# Editing a minibinder against a Streptomyces ATP/GTP-binding protein

Let's begin with the surface the binder covered. On this Streptomyces ATP/GTP-binding protein, it was built largely from loops, which presented aromatic, aliphatic and charged side chains alongside exposed backbone.

The target sequence, possibly one domain of the protein: MVWLAEPPEQETIDPAVLARRVVDSMTLLGPDIASPRATGRYTVGVPVWMWVNQSAMTYGPNTASASAGGVTVTAIAKVSKIVWQMGDGSTVTCAGPGTPYKGSSAMVQSPTCGHRYSATSADAPGGRYSVTATSTWTVAWQGGGQSEQLEEIRQSDMQVAVGELQVVR

The starting minibinder, 87 residues long: EKFELTFEAKSEDSIEEAKKKFKDYLQKLEDLKNSDEFDPDDLYLYNYQKDVFEYFFKEYIKEKKKLGNKFKKTGNIKFILPKKKKQ

Predicted complex (target, then binder):
């Protein structure tokens, strides 16, 4: 005799179908860009420190599960990299969320995620470089004797002003 | 809607005059950080800009000392930061 709280064999669901529902229910957003900032002014030749805020919906870990038909599926989503298109033709790939700038090291490149502009943004549309940060979410699920990894792409955009610090002759 | 603070050091200024102007400018930046309109979420951008300006002012002074009478550069710095949203 099997211990049953409910009729367990009413219907068996394909774990992959349930997993798709679980993954679709997750809120996975583009990066929450903390730096650079649209309201900031940046300087040619001075390192820009790029980083993102780390919330469940913008960086992860983000976890969801569901049960149906005697099957339980659990999914975990986390950003595995962020690719920054800096607007000057440069692309920077960062494996992590970046390092927040803490002061007194402005002339030092970020240890994890940085960029140095070599030209002002004056010739860019609107006088600003268009910066795009593209997160790769890695979503791993398991349940019903199955497991899988998938990728979900999310993107955030902003514009940044880059100028020269004026030392006029 | 935004803070704008400008610093100017002229080539005619003595090193002591330029340093005094910059010290006064730094005090204005400190007053800005302590104002009711300063958004605490912008502290890292405030620190970044201030550190950059301190670095460039040090380089400005070094070049002025090195070149002496041949030094003809004007130092211009503009600090820009958005004011805290109303409400």
């Amino acid at each position: 005799m099997v211990w049953l709280a409910e009729p367990p064999e009413q219907e068996t669901i394909d774990p992959a179908v349930l997993a798709r529902r679980v993954v679709d229910s997750m809120t996975l957003l583009g990066p929450d860009i903390a730096s650079p900032r649209a309201t900031g002014r940046y300087t040619v030749g001075v390192p820009v420190w790029m980083w993102v805020n780390q919330s469940a919906m913008t960086y992860g870990p983000n976890t969801a599960s569901a049960s149906a038909g005697g099957v339980t599926v659990t999914a975990i989503a986390k950003v595995s990299k962020i690719v920054w298109q800096m607007g000057d033709g440069s692309t920077v790939t960062c494996a992590g969320p970046g390092t927040p700038y803490k002061g007194s090291s402005a002339m030092v490149q970020s240890p994890t995620c940085g960029h140095r502009y070599s030209a002002t943004s004056a010739d860019a549309p609107g006088g600003r470089y268009s910066v795009t940060a593209t997160s790769t979410w890695t979503v791993a699920w398991q349940g019903g004797g199955q497991s899988e990894q998938l990728e979900e792409i999310r993107q955030s955009d902003m514009q940044v002003a880059v100028g020269e610090l004026q030392v006029v002759r | 809607e935004k803070f704008e603070l400008t610093f100017e050091a002229k080539s005619e200024d003595s090193i002591e005059e330029a340093k005094k102007k910059f010290k006064d400018y730094l005090q204005k930046l400190e007053d800005l950080k302590n104002s009711d309109e300063f958004d605490p979420d912008d502290l890292y951008l405030y620190n970044y800009q201030k550190d950059v300006f301190e670095y460039f002012f040090k380089e400005y002074i070094k070049e002025k000392k090195k070149l002496g009478n041949k030094f003809k550069k004007t130092g211009n710095i503009k600090f820009i930061l958005p004011k805290k949203k109303k409400q």

Every structure here was predicted, and every verdict on binding was computed from those structures, not measured.

The binder met this surface mainly through its second helix. Each candidate was made by editing the best binder so far, which I'll call the parent sequence, and was compared with it.

## D42Y and N47L

In a binder loop, D42 formed a salt bridge with target R37, while N47, on helix 2, only grazed target Y101. With tyrosine and leucine in their places, predicted affinity increased.

The new tyrosine lay against R37, and the leucine brushed target Y101, K102 and G103. An aromatic ring can pack well against arginine, which may have helped, but we can't separate the two edits. Both entered the parent sequence.

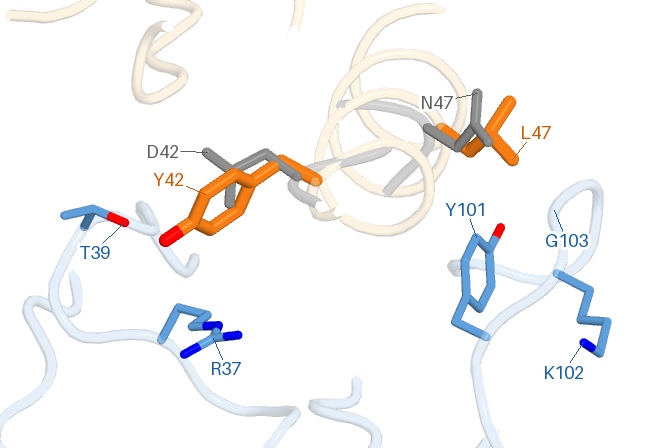
D42Y and N47L beside target R37, T39, Y101, K102 and G103, with old side chains gray, new ones orange and target residues blue. In every panel, a dashed line is a polar contact in that particular model; the text follows the consensus of the predictions, so the two can differ.

## Y44D

On helix 2, Y44 rested against target R37 and W51 and hydrogen-bonded to R37 and the backbone of target A34. What about an aspartate here? This candidate was predicted to bind far better.

D44 formed a salt bridge with R37 and still touched W51, while binder D41 and L45 also gained contacts with the arginine. A compact, negative side chain probably suited that positive charge and left its neighbors room to approach. The edit was carried forward.

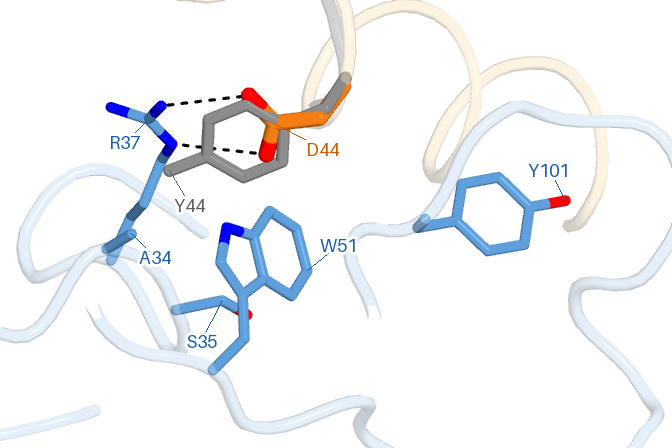
Y44D with target A34, S35, R37, W51 and Y101.

## K2Y and G75L

Neither K2, on strand 1, nor G75, on strand 2, had a lasting contact with the target. The doubly edited candidate outperformed the parent sequence in silico.

Y2 settled against target T39, and L75 lightly touched target Q166. Extra packing outside the main helix may explain the gain, though either edit could have been responsible. This became the new parent sequence.

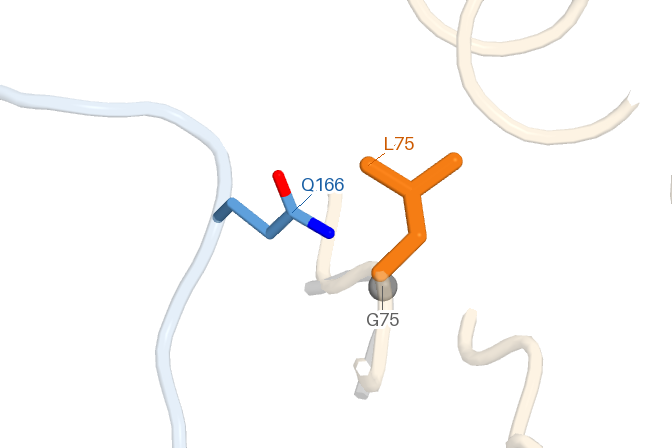
G75L beside target Q166.

## D44Y and F53W

Here D44, which paired with target R37 and touched W51, went back to tyrosine. On the same helix, F53, which leaned on target L165, became tryptophan. Predicted affinity decreased.

W53 kept the L165 contact. Y44 lay against target W51, P100, Y101 and K102, but the salt bridge was gone. Given the earlier result at position 44, that loss seems the likelier cause, although F53W was never tested alone. Neither edit was kept.

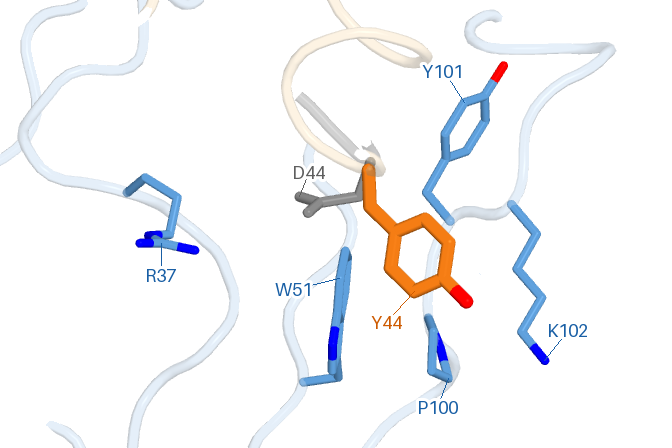
D44Y among target R37, W51, P100, Y101 and K102.

## Y2T and D44G

This candidate put threonine in place of Y2, which touched target T39, and glycine in place of D44, the partner of target R37 and W51. It underperformed by a wide margin in silico and was dropped.

T2 made no stable contact, and G44 only skimmed target W51 and Y101. Binder D41, I80 and P82 lost contacts too. The missing salt bridge, the missing ring and glycine's tendency to loosen helices could all have contributed.

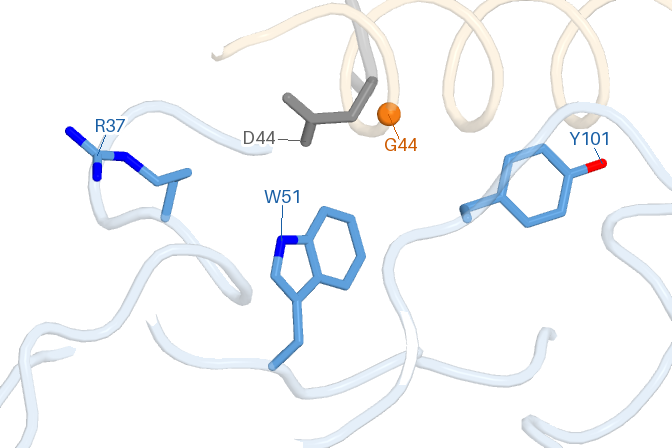
D44G with target R37, W51 and Y101.

## Y55Q

Further along helix 2, Y55 sat against target M107. Changing it to glutamine left predicted affinity about the same.

Q55 still touched M107, and binder F56 now reached it as well, so the ring at 55 appeared dispensable. The parent sequence kept its tyrosine.

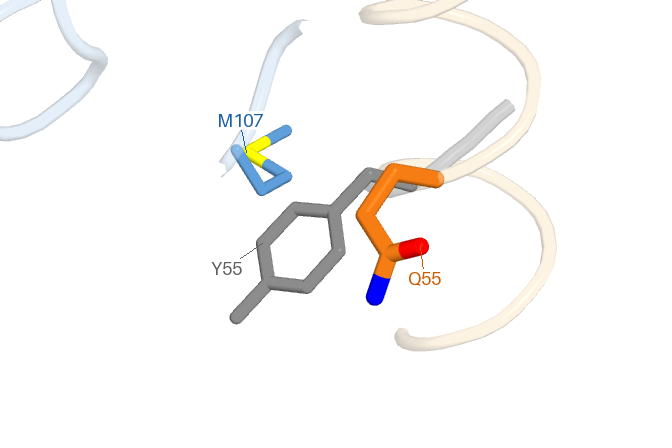
Y55Q beside target M107.

## T74K and N76K

Now consider loop residue T74, which grazed target Q166 and V167, and strand 2 residue N76, which grazed target L165. Both became lysine, and the candidate roughly matched the parent sequence in silico.

K74 lay against target V168 and formed a backbone-to-backbone hydrogen bond with it, while K76 brushed Q166. These contacts brought no evident benefit, and the edits were left behind.

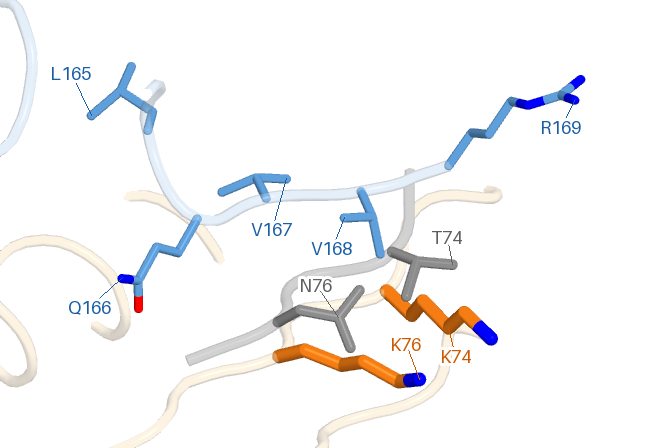
T74K and N76K along target L165 through R169.

## T74S and N76K

The same lightly touching pair next became serine and lysine. Again, predicted binding hardly moved.

S74 and K76 made backbone-to-backbone hydrogen bonds with target V168 and Q166, respectively. Such bonds need no particular side chain, which may be why these positions were tolerant. The parent sequence stood.

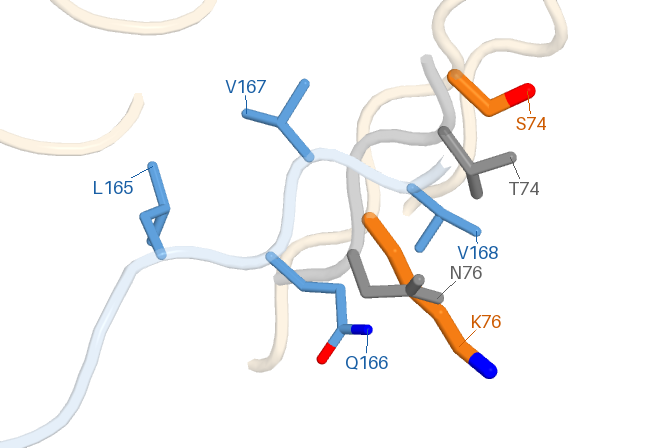
T74S and N76K along target L165 through V168.

## Q27K and K73G

Q27, on helix 1, and K73, in a loop, had no steady partner on the target in the parent sequence. Editing them to lysine and glycine was predicted to make little difference to binding.

K27 stayed out of contact, and G73 only skimmed target V167, V168 and R169, presumably too lightly to matter. Neither edit was retained.

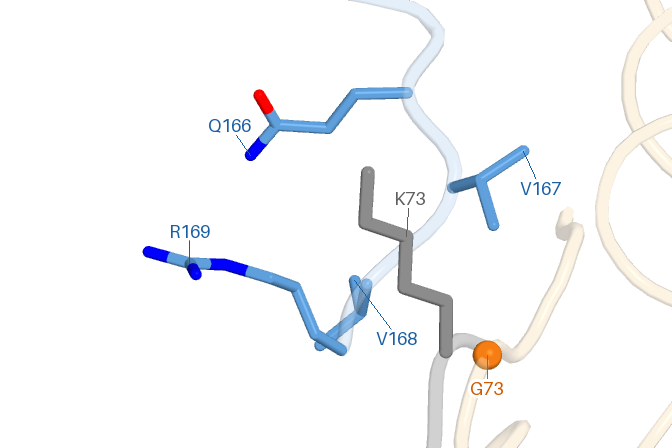
K73G near target Q166 through R169.

## D51P

Back on helix 2, D51 pressed against target Y101 and hydrogen-bonded both to it and to the backbone of target S104. Proline here was predicted to diminish binding.

P51 touched target A106 but made neither hydrogen bond, and binder L47 lost its contact with target G103. Proline lacks a polar side chain and can distort a helix, so either effect might account for the result. D51 stayed.

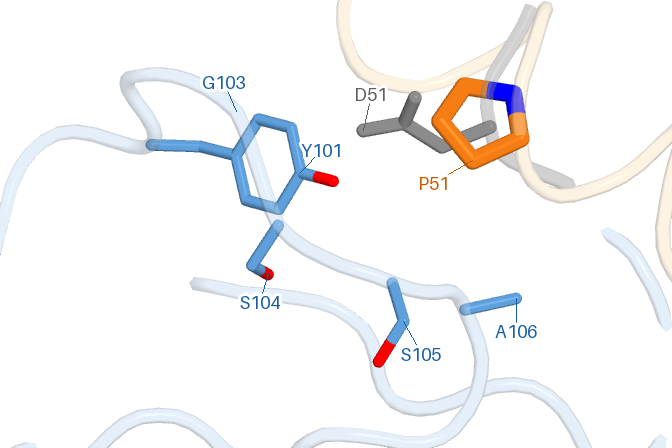
D51P with target Y101 and G103 through A106.

## E8K

E8, on strand 1, had no persistent target contact. When lysine reversed its charge, predicted affinity was essentially unchanged.

K8 found no partner either, suggesting that this position lay outside the working interface. The edit was not adopted.

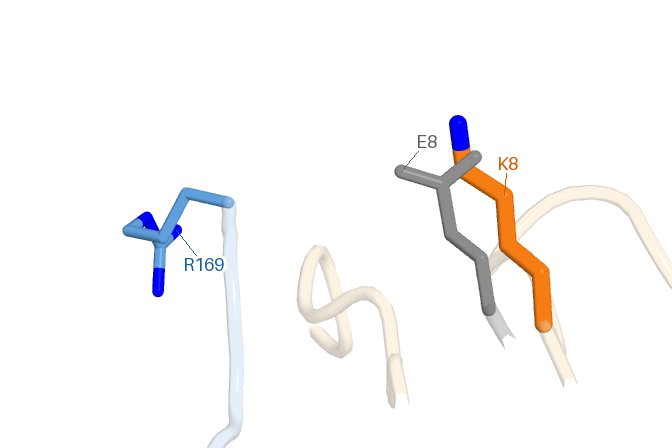
E8K shown with target R169.

## Y48R and D51E

On helix 2, Y48 nestled against the target's Y42, Y101 and A106 and hydrogen-bonded to the backbone of target P47. It became arginine, while D51, bonded to target Y101 and S104, became glutamate. The candidate was predicted to bind far worse.

R48 hydrogen-bonded to the P47 and A106 backbones and touched Y101, but lost target Y42. E51 held on to Y101 and reached target G103, but lost S104. The new contacts apparently couldn't replace the old fit, though we can't apportion the cost. Both edits were discarded.

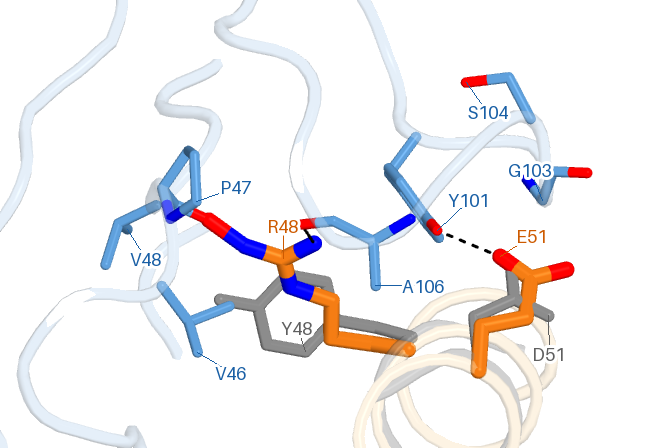
Y48R and D51E among target V46, P47, V48, Y101, G103, S104 and A106.

## Y48I

Suppose only Y48 changed, with isoleucine replacing the ring that contacted target Y42, P47, Y101 and A106. That candidate underperformed in silico.

I48 retained Y101 and A106 but lost both target Y42 and the hydrogen bond to P47. Hydrophobicity alone seemed insufficient without tyrosine's reach and hydroxyl group. The parent sequence kept Y48.

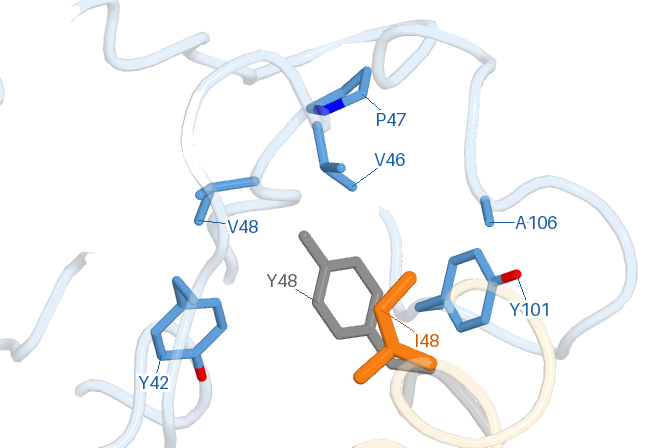
Y48I with target Y42, V46, P47, V48, Y101 and A106.

## Y48I and P82Q

The same replacement of Y48 was then combined with glutamine at P82, a strand 2 residue resting on target T39. Predicted affinity decreased sharply.

I48 again touched just target Y101 and A106, and Q82 barely reached T39. Since Y48I alone cost less, the proline probably contributed something, through packing or rigidity. Neither edit went forward.

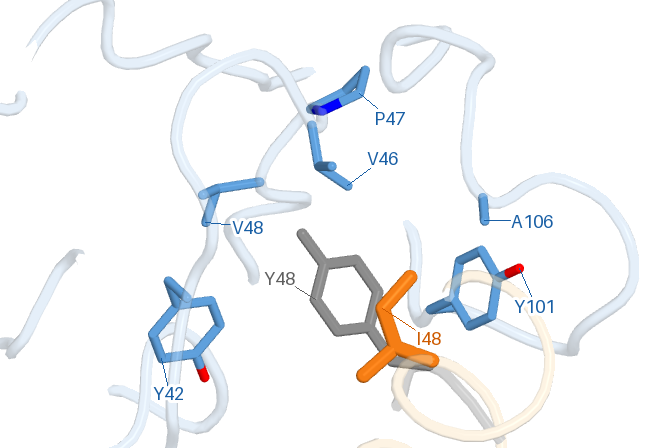
Y48I in this double edit, with target Y42, V46, P47, V48, Y101 and A106.

## T6Y and N76D

On strand 1, T6 had no lasting contact with the target, and on strand 2, N76 only brushed target L165. With tyrosine and aspartate in their places, the candidate performed on a par with the parent sequence in silico.

Y6 gained no steady partner, and D76 grazed L165 just as the asparagine had. Both positions probably engaged the target too little for the added ring or charge to count. The parent sequence stayed as it was.

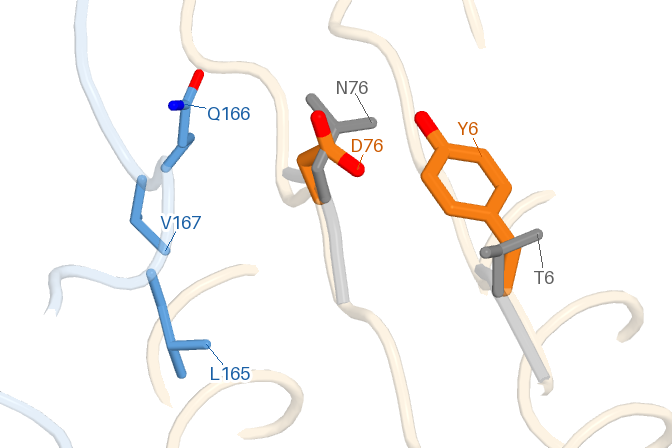
N76D and T6Y shown with target L165, Q166 and V167.

## D42Y, N47L, Y44D, K2Y and G75L together

The best design overall carried these five edits. It was predicted to bind far better than the start, and its interface was modelled with confidence.

Its sequence: EYFELTFEAKSEDSIEEAKKKFKDYLQKLEDLKNSDEFDPDYLDLYLYQKDVFEYFFKEYIKEKKKLGNKFKKTLNIKFILPKKKKQ

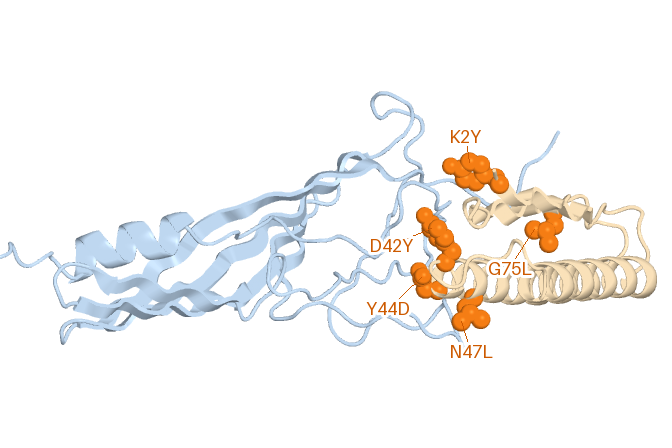
The whole final complex, with the target pale blue, the binder pale orange and side chains that differ from the start as orange spheres.

So what did this target want from a binder? The predictions favored an interface carried by helix 2: aspartate at 44 to pair with target R37, tyrosine at 48 to combine aromatic packing with a hydrogen bond to the target backbone, and aspartate at 51 to engage target Y101 and S104. Around that core, they favored tyrosine at 42 with leucine at 47, and tyrosine at 2 with leucine at 75, each supported as a pair, along with proline at 82.

Edits at binder positions 6, 8, 27, 55, 73, 74 and 76 made little predicted difference. What the predictions argued against was tyrosine or glycine at 44, isoleucine at 48, proline at 51, and arginine at 48 combined with glutamate at 51.